# Nanobody variants against the GIY-YIG domain of DP2720

The site on the GIY-YIG domain of UPF0213 protein DP2720, from Desulfotalea psychrophila, mixes nonpolar side chains with charged groups and exposed backbone. A binder must cover the nonpolar surface while leaving each polar group a partner or access to water.

Target sequence: PAWFVYIVQCADGTLYTGITTNIARRITEHNSSAKGARYTRSRRPVMLVYRETCRDRSEASKREYAIKQLSPTRKRT

Starting nanobody (VHH): QLQLVESGGGLVQAGGSMRLSCAASRNIGRFAMGWHRQAPGKQRELVAKIDNYTTNVADSVKGRFTISRDNTKNTVYLQMNSLKVEDTAVYYCAALNLKVYLFYWGQGTQVTVSS

Predicted structure:
Amino acid sequence: PAWFVYIVQCADGTLYTGITTNIARRITEHNSSAKGARYTRSRRPVMLVYRETCRDRSEASKREYAIKQLSPTRKRT
Amino acid sequence: QLQLVESGGGLVQAGGSMRLSCAASRNIGRFAMGWHRQAPGKQRELVAKIDNYTTNVADSVKGRFTISRDNTKNTVYLQMNSLKVEDTAVYYCAALNLKVYLFYWGQGTQVTVSS
């Protein structure tokens, strides 16, 4: 199946990036299930704000890693 | 900072068409731009996305909605055709800067589809 990279915005305004084969199911897990991520469970509800299709898990994981390396750091401007 | 201002909403009959505009306060070429909507009592959902590489629309609007942009005007558009009562919602423009992991919302514009 296709793999996706997705980004959600959490209730506190922060962003979380993940990968999945089924975005709708994963968003539901983040919002209502113990299978969600620790980060998002304390920041519900989360809302999908970005998605990107990848060929397979390997490409999705590489893309997820690249996006997470862009995670906000304190800016001086 | 990026400011986003939506326009073009209003009342429209089912089966009709409407075009929403989102004006950005600065160049949008580095952003993934999107339209979201929030119907009464429901969570806000991503409806359409455009970046430099691809466009995507939600399955519920495929074939009916088209996203486009004009970088010279810093404006993103959502063309909505064959409107249904179920499309009634506040529509929000959004911008994501993946290089700095920042996300911006517009203030929203109401679209009401009457039967």

Numbering runs sequentially along each chain, without an antibody scheme. However plausible they look, all structures and binding effects here are computed, not measured.

Initially, the nanobody's three CDR loops converge on target Tyr50, framework residues lie along the same strand, and CDR3 extends to target Leu15 and the helix carrying Ile67. Each step is compared with the baseline, the best design so far.

## Step 1: K99D

Lys99 in CDR3 only grazes target Leu70. Reversing its charge is predicted to be neutral, and the baseline stands. Asp99 is equally peripheral, suggesting that charge matters little here.

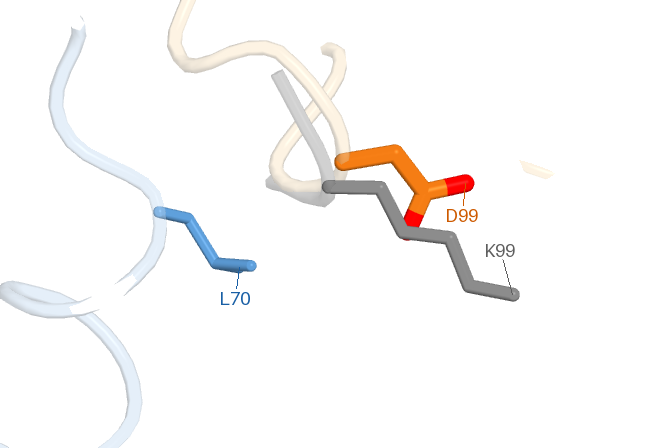
K99D beside target Leu70, with the old side chain gray, the new one orange and target residues blue. Throughout, dashed lines are the polar contacts of just the one model drawn; the text goes by what most predictions agree on, which may be fewer bonds.

## Step 2: N56H

Asn56 in CDR2 makes marginal contact with target Arg51. With histidine, predicted binding is stronger, and N56H joins the baseline. His56 packs against Arg51, probably because a ring offers the arginine more surface. Binder Phe103 meanwhile loses contact with target Gln9.

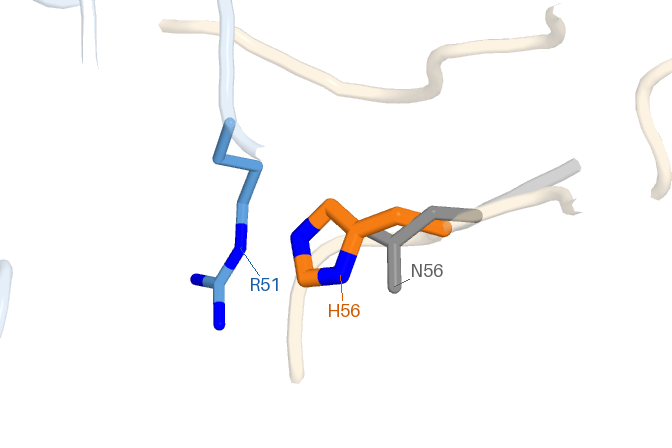
N56H beside target Arg51.

## Step 3: D51G

Glycine replaces CDR2 Asp51, which brushes target Tyr50. The variant is far inferior by the score and is dropped. No reliable pose emerges. So slight a contact hardly explains this; glycine may loosen the loop.

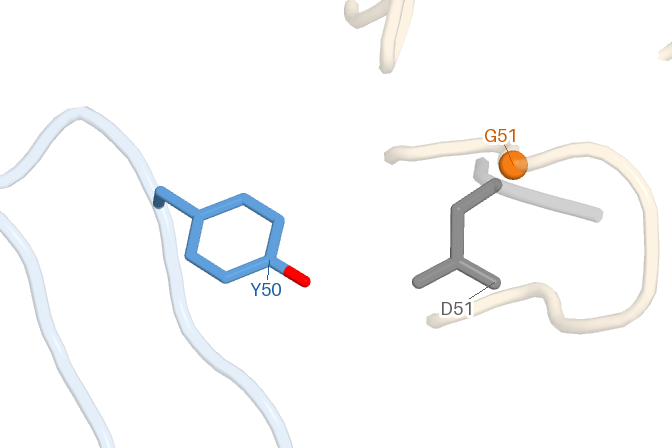
D51G near target Tyr50.

## Step 4: L98S

Leu98 in CDR3 rests against target Tyr50 and Ile67. Serine is predicted to be strongly deleterious, so leucine stays. The variant cannot be placed confidently, perhaps because a small polar group cannot bridge strand and helix.

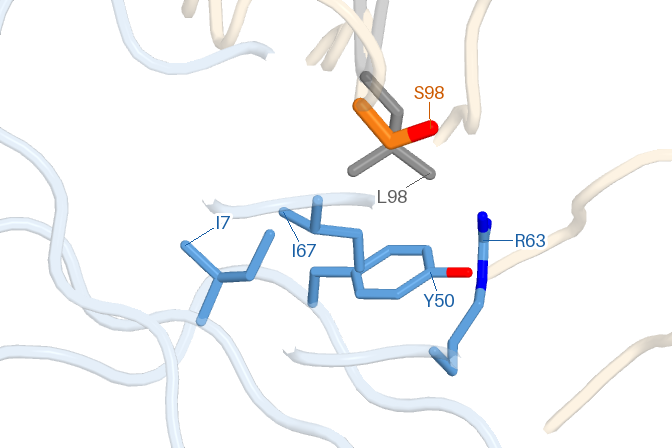
L98S overlaid on the baseline pose, with target Ile7, Tyr50, Arg63 and Ile67.

## Step 5: L98D and Y101N

Leu98, on target Tyr50 and Ile67, changes together with CDR3 Tyr101, which contacts target Leu15, Ile67, Ser71 and Pro72 and hydrogen-bonds to Thr17. Predicted binding is much weaker, and neither edit is kept. The pose is uncertain. Lost nonpolar packing is a likely cause, though the two effects cannot be separated.

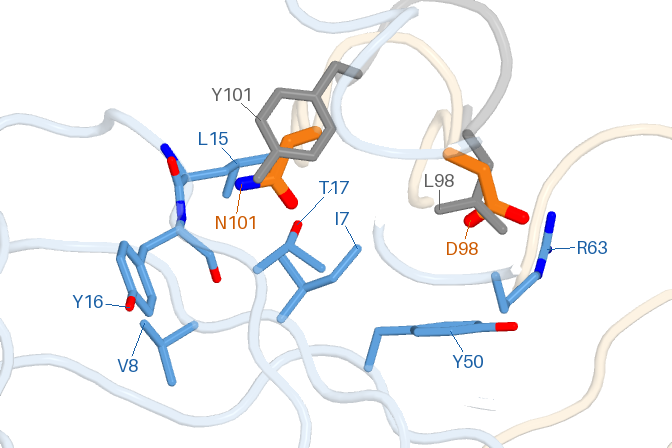
L98D and Y101N overlaid on the baseline pose, with target Leu15, Thr17 and Tyr50.

## Step 6: K99L

Leucine replaces binder Lys99, at the edge of target Leu70. Predicted binding is essentially unchanged, and lysine remains. Leu99 gains no firm contact, so its hydrophobic surface apparently goes unused.

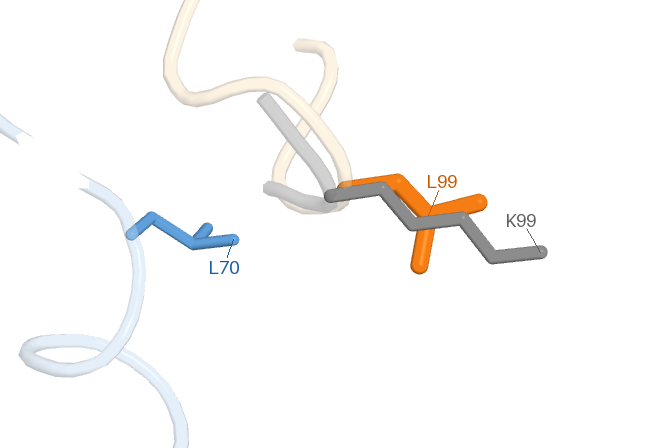
K99L near target Leu70.

## Step 7: F103D

Phe103 in CDR3 covers target Leu15 and Val49. Aspartate makes predicted binding far weaker and is discarded. No dependable complex results; a carboxylate would presumably shed water against this nonpolar patch without compensation.

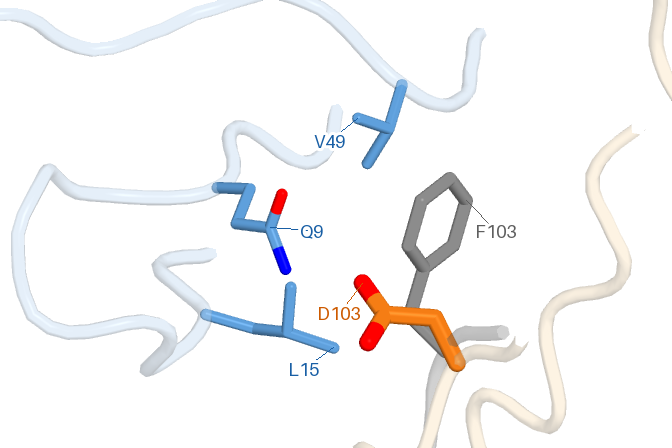
F103D overlaid on the baseline pose, with target Gln9, Leu15 and Val49.

## Step 8: D51L and K99L

Binder Asp51 and Lys99 lightly touch target Tyr50 and Leu70, respectively. The double leucine variant is inferior by the score and is set aside. Leu51 packs against Tyr50, while Leu99 stays peripheral. Since K99L alone is neutral, D51L is the likely cause: aspartate's polarity or influence on loop shape may outweigh added packing.

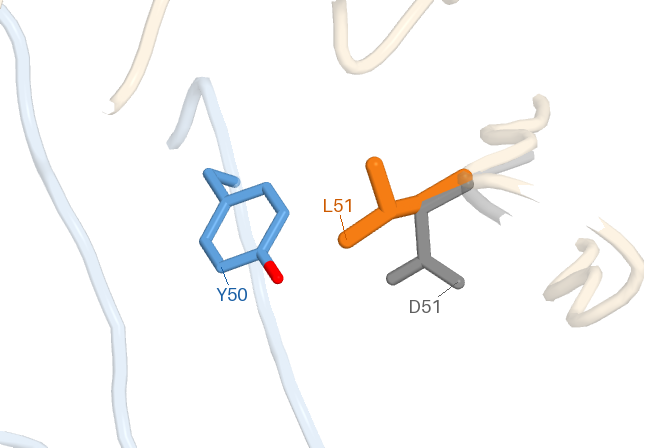
D51L beside target Tyr50.

## Step 9: L96V

Leu96 in CDR3 lies against target Tyr50. Shortening it to valine is predicted to be highly deleterious, and the baseline holds. The binding geometry becomes uncertain. Valine is also nonpolar, so reach or branching probably matters.

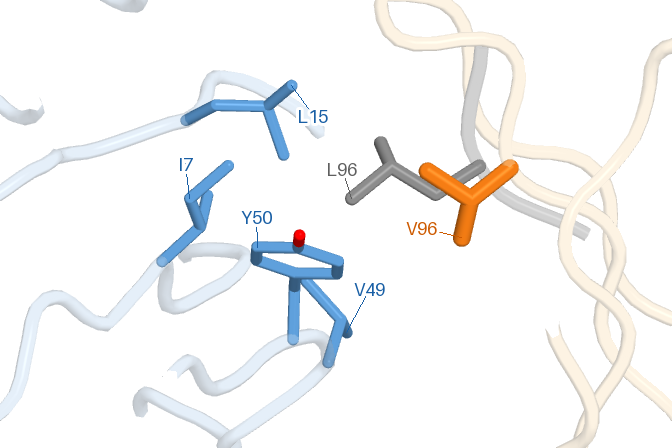
L96V with target Ile7, Leu15, Val49 and Tyr50.

## Step 10: Y101P

Binder Tyr101 spans target Leu15, Ile67, Ser71 and Pro72 and hydrogen-bonds to Thr17. With proline, predicted binding is weaker, so the edit is dropped. Pro101 packs only against target Leu70, and binder Phe103 leaves Leu15. Reduced coverage and a constrained backbone may both contribute.

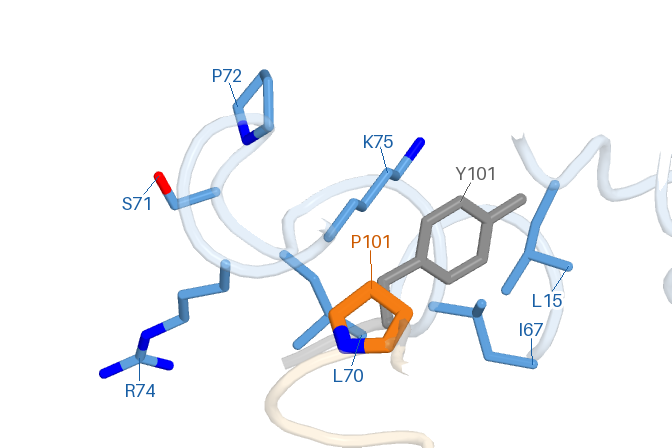
Y101P with target Leu15, Ile67, Leu70 and Pro72.

## Step 11: Y101S

Serine replaces the same tyrosine, between target Leu15 and Ile67. The result is inferior by the score and is not kept. Ser101 merely skims its neighbors, although binder Phe103 regains target Gln9. Serine seems too short to replace the ring's packing or reach target Thr17.

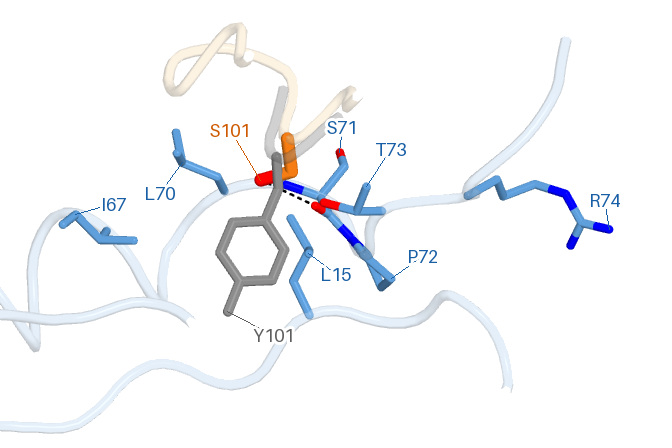
Y101S with target Leu15, Ile67, Leu70, Ser71 and Pro72.

## Step 12: L96D and Y101G

These edits replace binder Leu96, on target Tyr50, and binder Tyr101, on the patch around target Ile67. Predicted binding is far weaker, leaving the baseline unchanged. No convincing pose is found, plausibly because two packing groups disappear as a charge enters the interface.

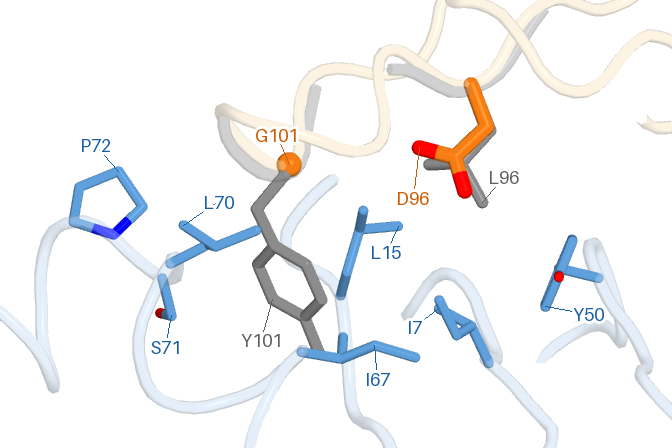
L96D and Y101G overlaid on the baseline pose, with target Leu15, Tyr50 and Ile67.

## Step 13: T54Q and V100S

Thr54 in CDR2 has no consistent target contact, and Val100 in CDR3 grazes target Leu70 and Pro72. The pair is predicted to be beneficial and enters the baseline.

Gln54 packs against target Glu52 and Thr53 and hydrogen-bonds to the Thr53 backbone, while Ser100 only brushes Pro72. Binder Asp51 gains a hydrogen bond to target Tyr50, and binder Phe103 recovers target Gln9. Glutamine's longer reach is a plausible explanation, but neither edit is tested alone.

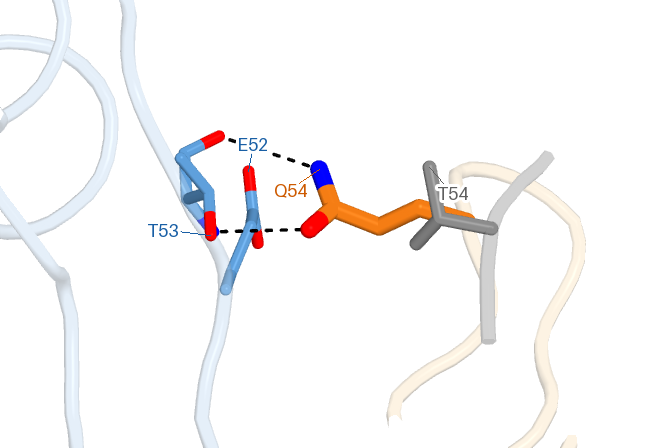
T54Q beside target Glu52 and Thr53.

## Step 14: K49Q and Y101L

Lys49 in CDR2 contacts target Tyr50 and hydrogen-bonds to the Arg51 backbone; binder Tyr101 still covers the target's Leu15 and Ile67 patch and bonds to Thr17. The variant is superior by the score and becomes the baseline.

Gln49 preserves lysine's contacts, and Leu101 settles against target Ile67 and Leu70. The Thr17 hydrogen bonds disappear, as does the one from binder Asp51 to Tyr50. A neutral amide may be easier to bury near Arg51, or leucine may suit the aliphatic surface; the contacts do not settle which.

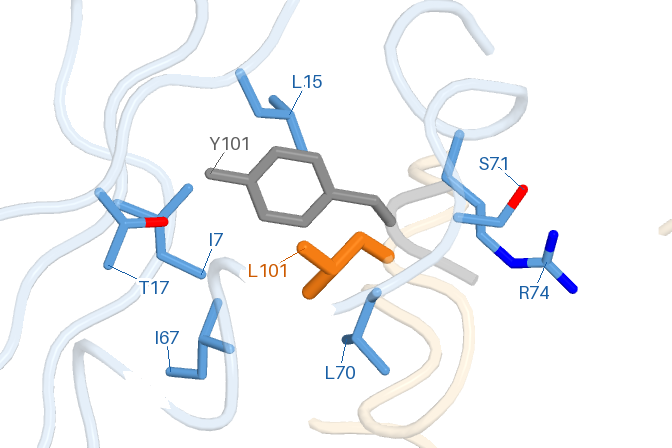
Y101L with target Leu15, Thr17, Ile67 and Leu70.

## Step 15: S100W

Binder Ser100 now lightly touches target Leu70. Tryptophan is predicted to be neutral and is not adopted. Trp100 packs against target Ser71, a contact that apparently adds little.

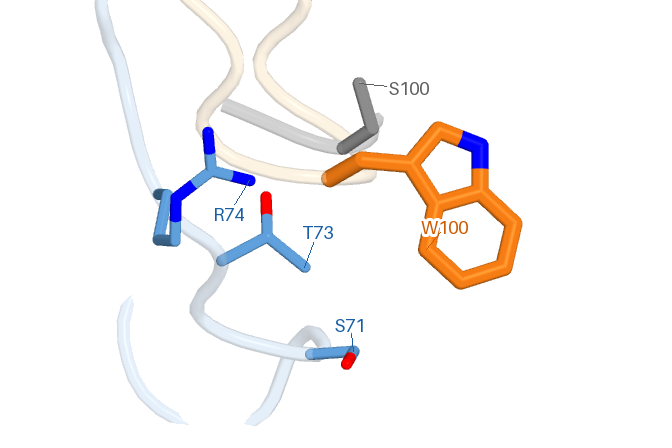
S100W with target Ser71, Thr73 and Arg74.

## Step 16: S100Y

Tyrosine replaces the same serine beside target Leu70. Predicted binding is about the same, so serine stays. Tyr100 skims target Leu70, Ser71, Thr73 and Arg74, consistent with a tolerant position on the rim.

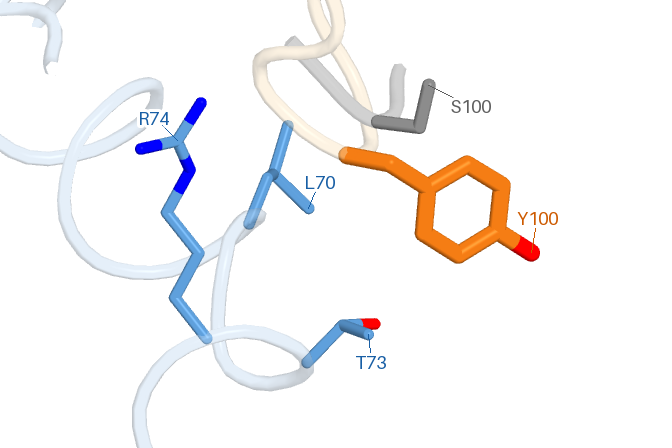
S100Y with target Leu70, Thr73 and Arg74.

## Step 17: H56Q and L101W

Binder His56 rests on target Arg51, and binder Leu101 on target Ile67 and Leu70. Together the edits are predicted to be strongly deleterious, and both are discarded. Gln56 retains Arg51, and Trp101 contacts target Leu15, Ile67 and Ser71, but binder Gln54 loses its packing against target Thr53. The bulky indole may shift the nanobody, and losing histidine's ring may add to the cost.

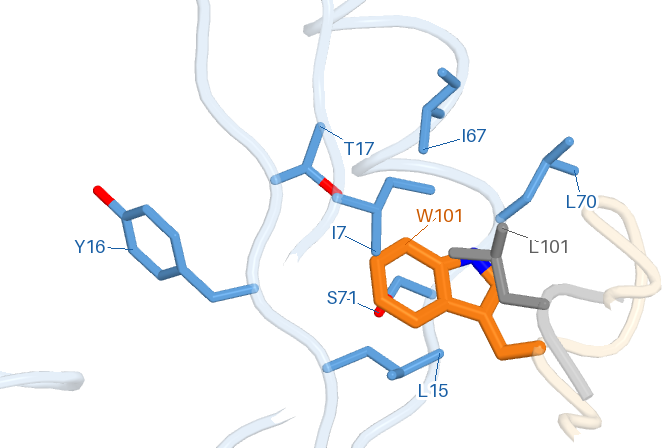
L101W with target Leu15, Ile67, Leu70 and Ser71.

## Step 18: L101Y and L102K

In CDR3, Leu101 contacts target Ile67 and Leu70, while Leu102 grazes target Thr73 and Arg74. This variant is far inferior by the score, and the baseline stands. Its pose is unresolved. Because earlier baselines accommodate Tyr101, repulsion between Lys102 and Arg74 is a candidate cause, though that edit is not isolated.

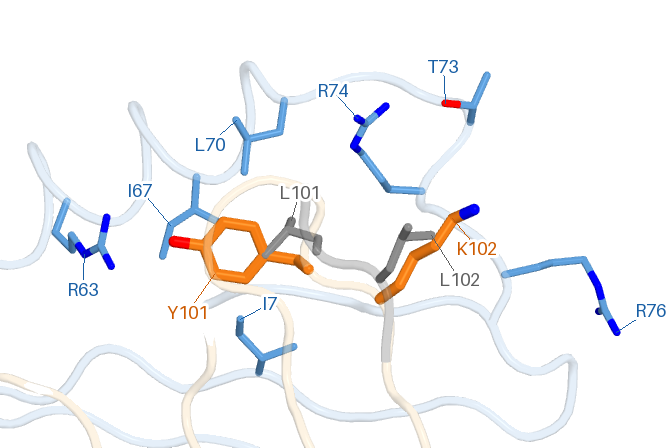
L101Y and L102K overlaid on the baseline pose, with target Ile67, Leu70, Thr73 and Arg74.

## What the predictions favor

The best design carries K49Q, T54Q, N56H, V100S and Y101L. Its predicted binding is far stronger than the starting design's, and its interface is modelled with confidence.

Final sequence: QLQLVESGGGLVQAGGSMRLSCAASRNIGRFAMGWHRQAPGKQRELVAQIDNYQTHVADSVKGRFTISRDNTKNTVYLQMNSLKVEDTAVYYCAALNLKSLLFYWGQGTQVTVSS

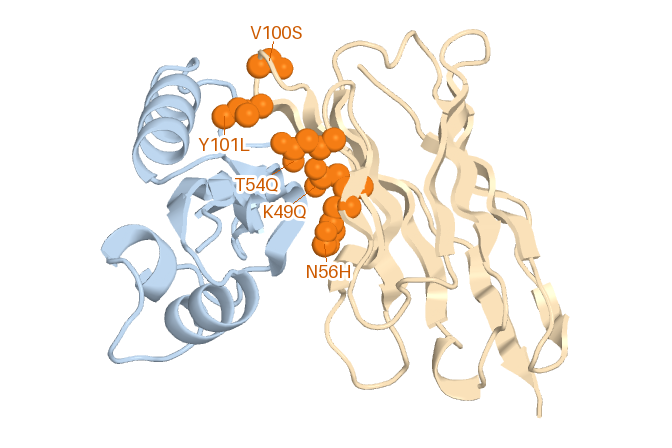
The final complex, with the target pale blue, the binder pale orange and side chains that differ from the start as orange spheres.

The predictions favor a nonpolar core, with binder Leu96 and Leu98 on target Tyr50 and binder Phe103 on target Val49. Binder position 101 appears to need substantial packing against target Ile67, supplied by leucine in the best design and by tyrosine earlier. Binder Ala32 and framework residues His36, Arg44, Leu46 and Trp105 also contact the target's strands, but their requirements are untested.

Along target Arg51 to Thr53, the favored CDR2 combines backbone hydrogen bonds from Gln49 and Gln54 with ring packing from His56, and retains Asp51. Binder positions 99 and 100 tolerate varied chemistry.

The predictions argue against shortening the binder's core side chains or making them polar, against glycine or leucine at 51, and against proline or serine at 101. Tryptophan at 101, glutamine at 56 and lysine at 102 also warrant caution, though that evidence comes only from paired edits.